Designing a minibinder against an HNH endonuclease

The target is an HNH endonuclease, a member of a family of nucleic acid cutting enzymes, and the sequence used may be just one domain of it.

Target sequence: MPIKPENKARYPENWSEIRGAVLARAGHRCERCKAQHLTRVCRGAGSDADTYMTDDAHIYDANTGTHLGRRRLNDYEVAAFVKIVLTVAHLDHVPENCAMENLRAWCQRCHLRYDAQHHATNARETRRSRKAVSDLFSPTPASKTEGA

Starting binder, 94 residues: MSPLEELERIYRELMRAVEASGSSSGGKLSPAARKLFREAKRIVKALAKKDPKLRELLEFYEKLRRKFKEDGEDGEVDDFEFFLKNAIKILRKQ

Co-folded model of the target and the binder:
Amino acid sequence: MPIKPENKARYPENWSEIRGAVLARAGHRCERCKAQHLTRVCRGAGSDADTYMTDDAHIYDANTGTHLGRRRLNDYEVAAFVKIVLTVAHLDHVPENCAMENLRAWCQRCHLRYDAQHHATNARETRRSRKAVSDLFSPTPASKTEGA
Amino acid sequence: MSPLEELERIYRELMRAVEASGSSSGGKLSPAARKLFREAKRIVKALAKKDPKLRELLEFYEKLRRKFKEDGEDGEVDDFEFFLKNAIKILRKQ
């Protein structure tokens, strides 16, 4: 488990046991894309973006784990070859909160995308707040002049 | 000759051999093409010791070939083409 050194003290002494319980709950598969821990996959690009192919040529949706079928290797557009390594994510981003409902076993891609969605959601909420304030200060609302 | 140039040469020779024989993607490699494949695999194995992206390709490919052989599926031409073009793609990005 790659805990950053500066965060190590924030994790409980039994973190290894908690991590093991989360992985066992997940059946050693990413709880979003269902990719299996310690297996190798091929990630798709272009028309195959947001899919992955297991080493038996089965294709899955990278956001849901839905099985999409089996493909000829030469027809699959490859972005990368990766080994799936599950990490435990805290949904609230607070390492001290180790309640099982706050923890997810995710592959690196799903973990990073969750973090990116979290940041994008915060950015949209900030923009909406700034827009709402800006609307209050608008000197000439177009809706008044257009009074349909 | 750089390893990338060697792999590109091997790829061209393989594709010419496949086209000349009229073999589809499911065919077996000729003895000459199999020799080319062994040379390409040796080059990639050596590079994979220091290149994690090539190592991941190699490990994926080896597992896939083992699975297909166990299942009686013989797509050597397809599988070799997949391996080689992606090794070249990885090296070109460096």

The target's site combines strand residues, including R40, V41, C42, M53 and F81, with helical L73 and N74 and loop residues such as D55, D56, R70, R72 and V78. The binder meets it mainly with helix 3 (including positions 56 to 68) and helix 4 (including 78 to 89).

All structures and effects of sequence changes described here are inferred by computation, not measured. Each trial makes replacements in the template, the best binder so far, and is compared with it.

What happens in trial 1, with E59W+F60A+K63L?

Result: Predicted binding is greatly reduced, and no reliable complex emerges. In the template, binder F60 lies against target R40, V41, C42, M53, T54, D55 and F81, while binder E59 touches target R40 and binder K63 pairs with target D55. Alanine probably leaves a hollow and leucine cannot form a salt bridge, but the effects cannot be separated.

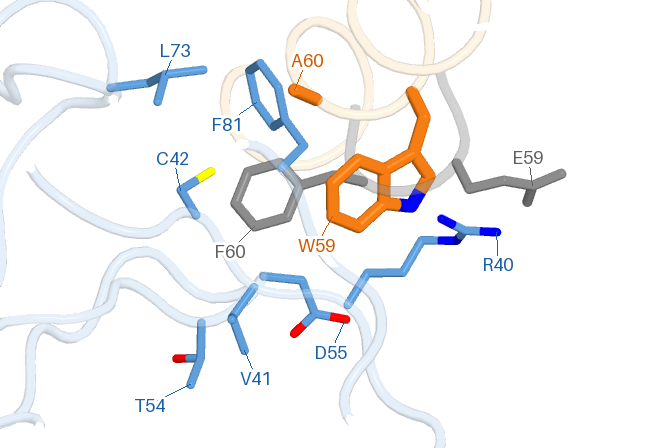
F60A and E59W near target R40, C42 and F81, with old side chains gray, new ones orange and target residues blue. Only one of the repeated predictions is pictured each time, with dashes for its possible hydrogen bonds; only those that persist from model to model count as bonds in the text.

How does E59T+F60E+F68Q fare in trial 2?

Result: It underperforms badly in silico, without a dependable pose. Glutamate at binder position 60 would bring a negative charge onto a largely nonpolar patch beside the target's acidic D55, a plausible cost. The other replacements alter binder contacts with target R40 and the edge of the site.

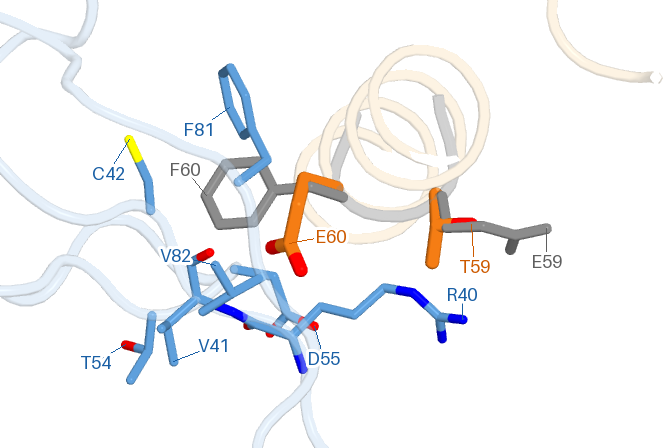
F60E and E59T laid onto the earlier design's pose, near target R40, D55 and F81.

What does trial 3 make of E59Q+F60L+F68Q?

Result: The set is predicted to be deleterious. Binder Q59 hydrogen bonds to target R40, and binder Q68 to target R70. Binder L60 keeps target R40, V41, D55 and F81 but no longer reaches C42, M53 or T54. The new polar contacts may not repay the lost packing.

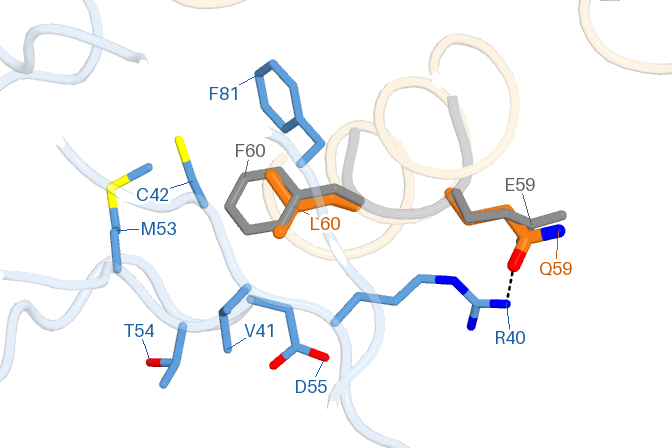
F60L and E59Q near target R40, V41, C42 and F81.

Where does L64K+E73M+K89D lead in trial 4?

Result: Predicted binding falls sharply, and the binder finds no trustworthy placement. Binder L64 rests on target D55 and L73, where lysine would put a charge beside a nonpolar side chain. The other replacements remove the groups behind binder E73's salt bridge to target R70 and binder K89's hydrogen bond to the target V78 backbone. Any of these could matter.

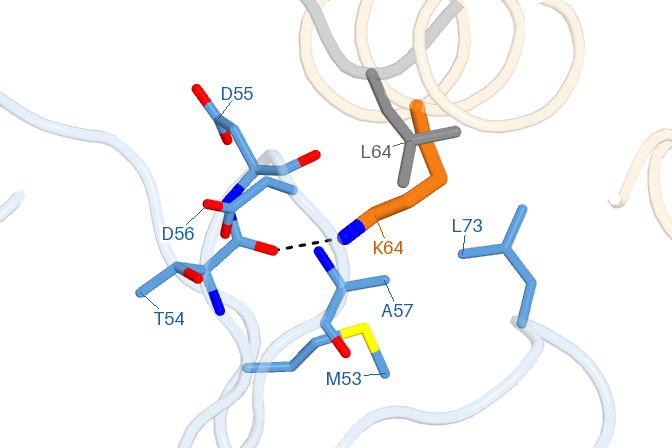
L64K near target D55, D56 and L73.

What follows from F60M+E73D+N86W in trial 5?

Result: The combination is predicted to be strongly deleterious. Binder M60 misses target M53 and T54, binder D73 trades target R70 for R72, and binder W86 still lies on target V78 and F81. On helix 4, binder D78 loses its salt bridge to target R72 and binder E81 its hydrogen bond to target N74. Despite some gains along helix 3, this suggests a less favorable seating.

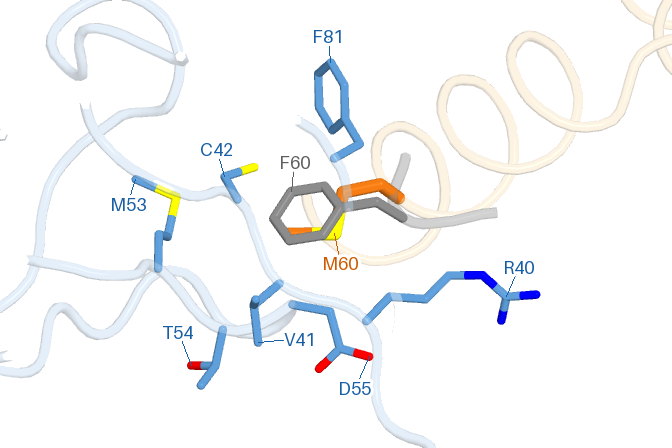
F60M near target V41, C42, M53 and F81.

How does trial 6 turn out, with S25D+F60P+D79N?

Result: It falls far behind in silico, and the pose is uncertain. Proline removes the ring of binder F60 and a backbone hydrogen bond donor, so it likely distorts helix 3. Binder S25, on a loop, hydrogen bonds to target R72 in the template, while binder D79 only grazes target L73.

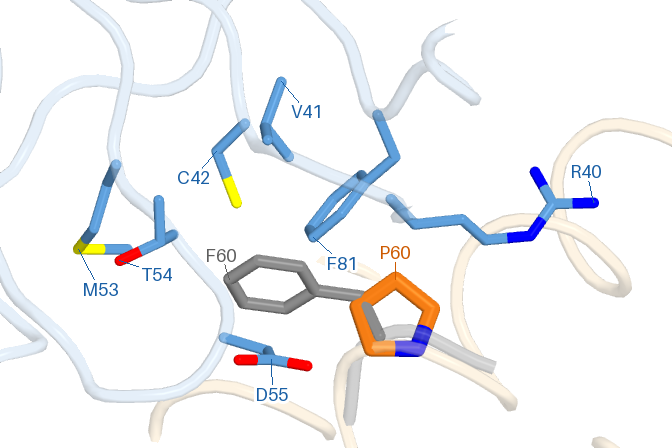
F60P near target V41, C42, M53 and F81.

What is the effect of E56R+L57I+F82Y in trial 7?

Result: Predicted binding is much reduced. Binder E56 has a salt bridge to target R40, whereas arginine sets like charges close together in this pose. Binder I57 keeps the contact with target F81. Binder Y82 gives up the phenylalanine's packing on target M53, L73, V78 and F81 and lies on N74 instead. Either the repulsion or the displaced ring could contribute.

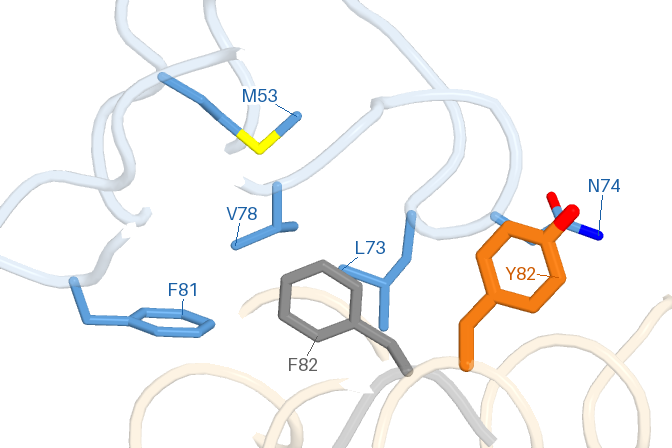
F82Y near target M53, L73, N74, V78 and F81.

What about S25G+E56D+F60I in trial 8?

Result: The set is predicted to be about neutral, and the template stays. Binder G25 loses the hydrogen bond to target R72, but the binder's shorter D56 preserves the salt bridge to target R40. Binder I60 still covers target R40, V41, C42 and F81. A branched hydrophobe can apparently serve here, perhaps helped by new contacts such as binder D71 pairing with target R70.

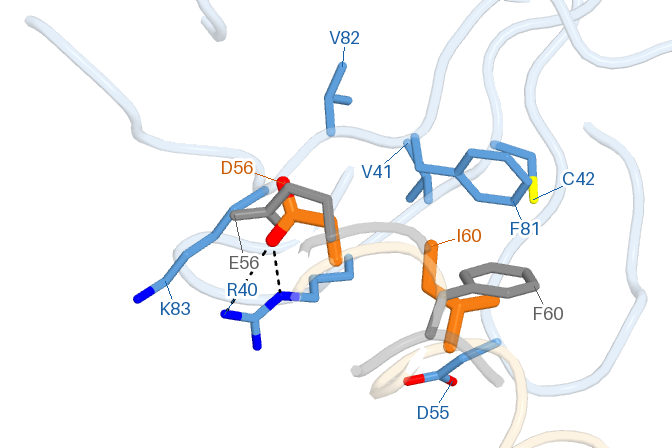
F60I and E56D near target R40, C42, F81 and V82.

What comes of E56K+F60I+E81D in trial 9?

Result: This variant underperforms by a wide margin in silico and has no reliable pose. Since isoleucine at binder position 60 is tolerated in trial 8, its companions come under suspicion. Binder K56 cannot form a salt bridge with target R40, and binder D81 may be too short to hydrogen bond to target N74.

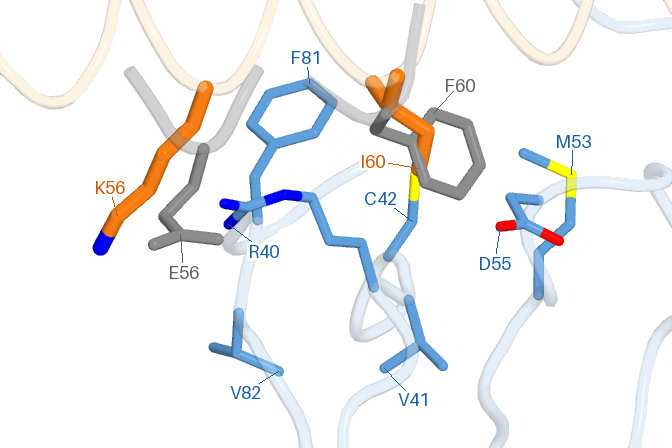
F60I and E56K near target R40, C42 and F81.

How does F60W+L64F+D78E compare in trial 10?

Result: Predicted binding drops steeply, with no convincing complex. Binder positions 60 and 64 are a helical turn apart and both touch target D55, so enlarging them together may crowd the interface. Lengthening binder D78 could also disturb its bonds to target R72 and N74.

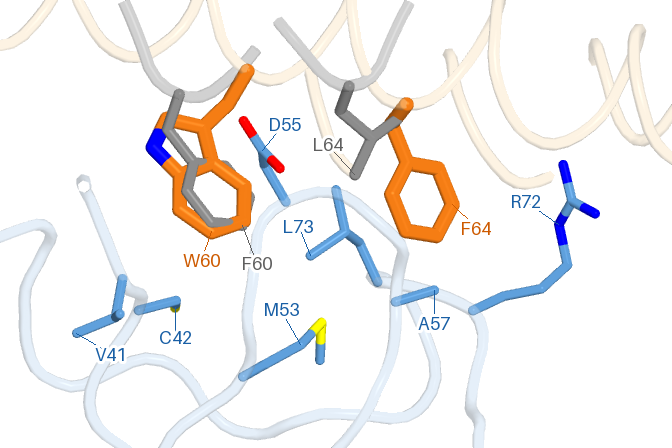
F60W and L64F near target C42, M53, D55 and L73.

What does K67R do in trial 11?

Result: It is predicted to be beneficial, and K67R enters the template. Binder K67 merely rests against target D56, but arginine packs against both target D55 and D56 and forms salt bridges with them. Its broad guanidinium group seems well suited to adjacent carboxylates. Binder D78 and K85 also gain hydrogen bonds to target N74. As the only replacement, K67R earns the credit.

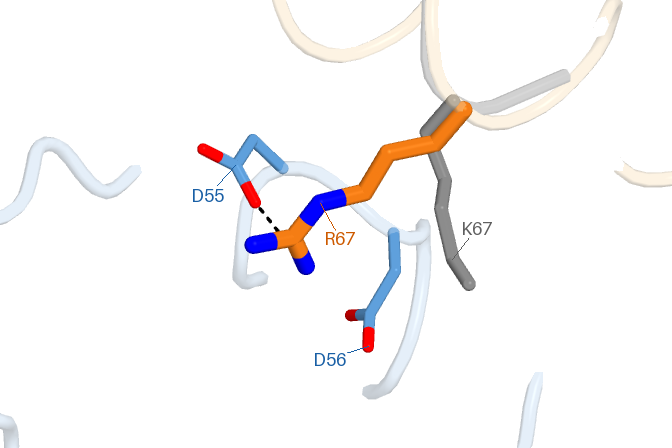
K67R near target D55 and D56.

What happens with L57T+E59R+F82L in trial 12?

Result: The trio is predicted to be highly deleterious. Binder T57 still touches target F81, but binder R59 brings a positive charge close to target R40. Binder L82 contacts target L73 and N74 while losing M53, V78 and F81, and binder R67 loses its salt bridge to target D55. Repulsion and thinner packing are both plausible causes.

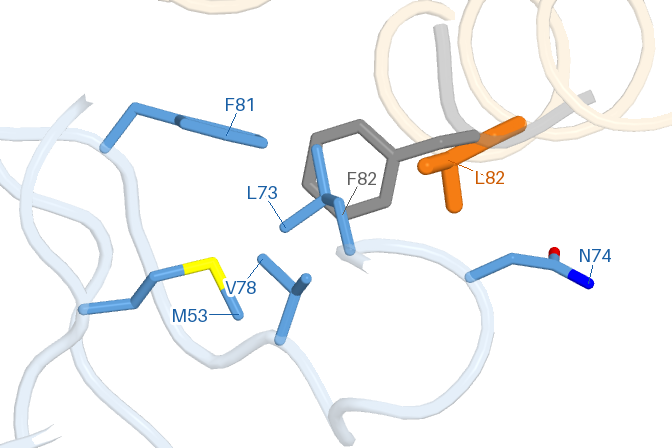
F82L near target M53, L73, V78 and F81.

How does F82Y fare by itself in trial 13?

Result: Predicted binding is greatly reduced. Binder Y82 keeps target L73 and F81 but loses M53, V78 and the backbone hydrogen bond to N74. Binder R67 and D78 lose salt bridges to target D55 and R72, respectively. The added hydroxyl appears to fit this nonpolar patch poorly and shift the binder, which could also account for trial 7.

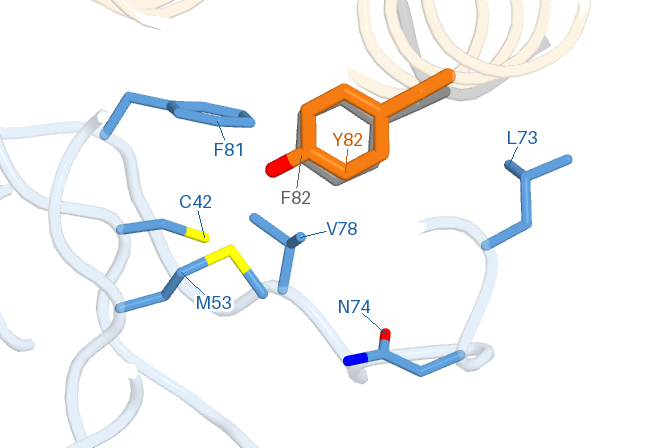
F82Y near target M53, L73, N74, V78 and F81.

Where does trial 14 land, with F60I+K63Y+R67N?

Result: It lands far below the template in silico, without a credible pose. Binder K63 and R67 both pair with target D55, and R67 also with target D56. Tyrosine and asparagine remove both positive charges, a likelier explanation than the isoleucine tolerated in trial 8.

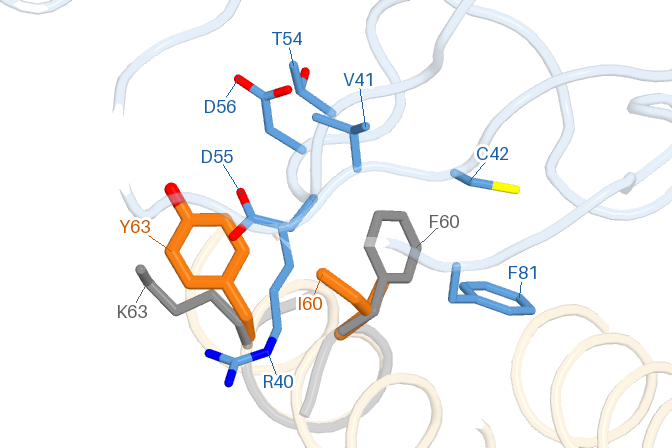
F60I and K63Y laid onto the earlier design's pose, near target R40, D55 and F81.

What does E56R+L64M+D79Y bring in trial 15?

Result: It outperforms the template in silico, and all three replacements are carried forward. Binder R56 leaves target R40, stays against target F81 and hydrogen bonds to its backbone, while binder E59 takes over the R40 salt bridge. This arrangement seems to avoid the repulsion seen with the same arginine in trial 7. Binder M64 keeps leucine's contacts with target D55 and L73, binder Y79 only brushes target L73, and binder D78 loses its salt bridge to target R72. No single replacement can be credited.

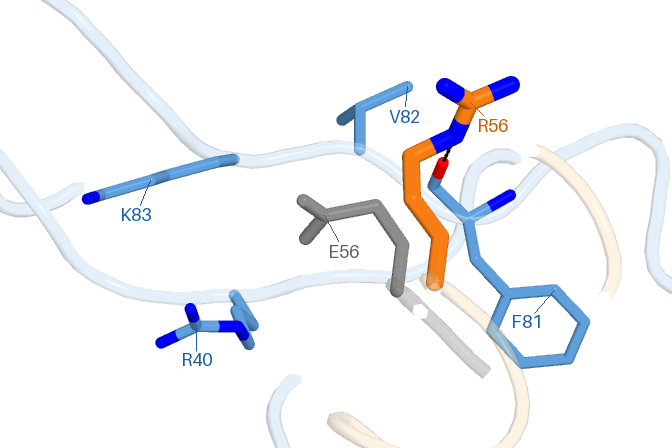
E56R near target R40, F81, V82 and K83.

What is the outcome of L57M+F60V+M64T in trial 16?

Result: Predicted binding is sharply reduced. Binder M57 still meets target F81, but binder V60 holds only target R40 and F81, losing V41, C42, T54 and D55. Binder T64 touches target L73 and hydrogen bonds to the target D55 backbone. Valine and threonine probably fill too little space, and both are poor helix formers.

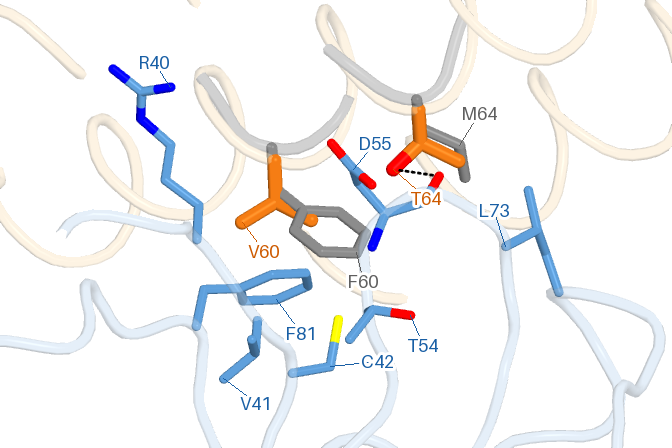
F60V and M64T near target R40, D55, L73 and F81.

What does trial 17 show for K35E?

Result: Predicted binding is essentially unchanged, and the template is kept. Binder position 35 sits on helix 2 and makes no lasting target contact as either lysine or glutamate, which likely explains why reversing its charge matters so little.

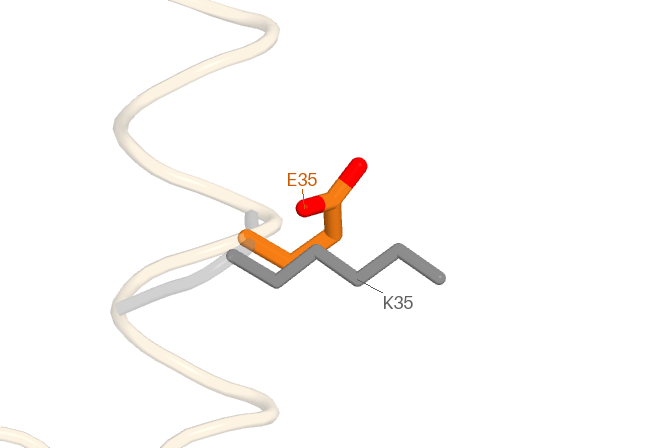
K35E, with no target residue near enough to be drawn.

How does R56F+D78Q+E81L do in trial 18?

Result: The set is predicted to be deleterious. Binder F56 spreads over target R40, F81, V82 and K83 but lacks arginine's hydrogen bond to the F81 backbone. Binder Q78 moves onto target L73, binder L81 scarcely reaches target N74, and both positions lose their hydrogen bonds to N74. The added packing seems not to make up for these polar losses.

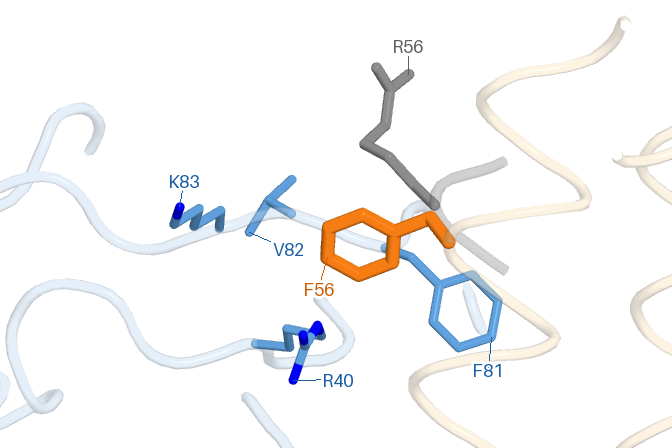
R56F near target R40, F81, V82 and K83.

The best design overall comes from trial 15 and carries E56R+L64M+K67R+D79Y. Its modelled interface is confident, and its predicted binding is far better than that of the starting binder.

Final sequence: MSPLEELERIYRELMRAVEASGSSSGGKLSPAARKLFREAKRIVKALAKKDPKLRRLLEFYEKMRRRFKEDGEDGEVDYFEFFLKNAIKILRKQ

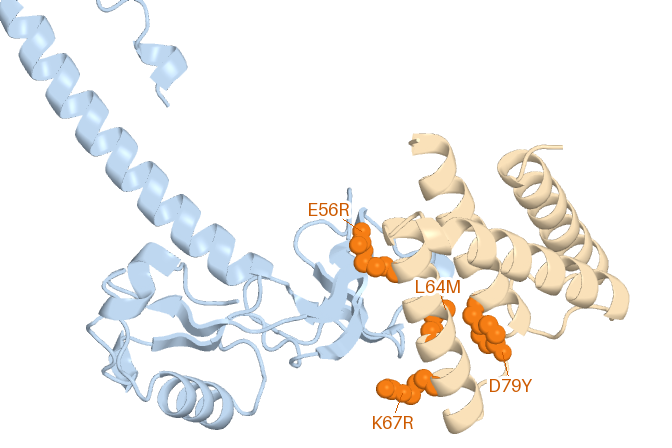
The whole final complex, with the target pale blue, the binder pale orange and side chains that differ from the start as orange spheres.

What, then, does this target want? The predictions favor a nonpolar core built on binder F60, over target V41, C42 and F81, and binder F82, over target M53, L73, V78 and F81. Isoleucine is tolerated at position 60 in one combination, but neither tyrosine nor leucine does well at 82. Beside them, the better designs have leucine or methionine at binder position 64, against target L73.

Around that core, the predictions favor arginine at binder position 67 facing target D55 and D56, and an acidic partner for target R40 at binder position 56 or 59. Arginine at 56 suits the design in which it reaches the target F81 backbone while binder E59 pairs with target R40. The best design also keeps binder D78, E81 and K85 hydrogen bonded to target N74.

The clearest thing to avoid is a hydroxyl on the ring at binder position 82. With less certainty, because the replacements come in groups, the predictions also disfavor small, charged or helix-breaking residues at 60, enlarging 60 and 64 together, positive charge pressed against target R40, and stripping away the partners of target D55, D56 and N74.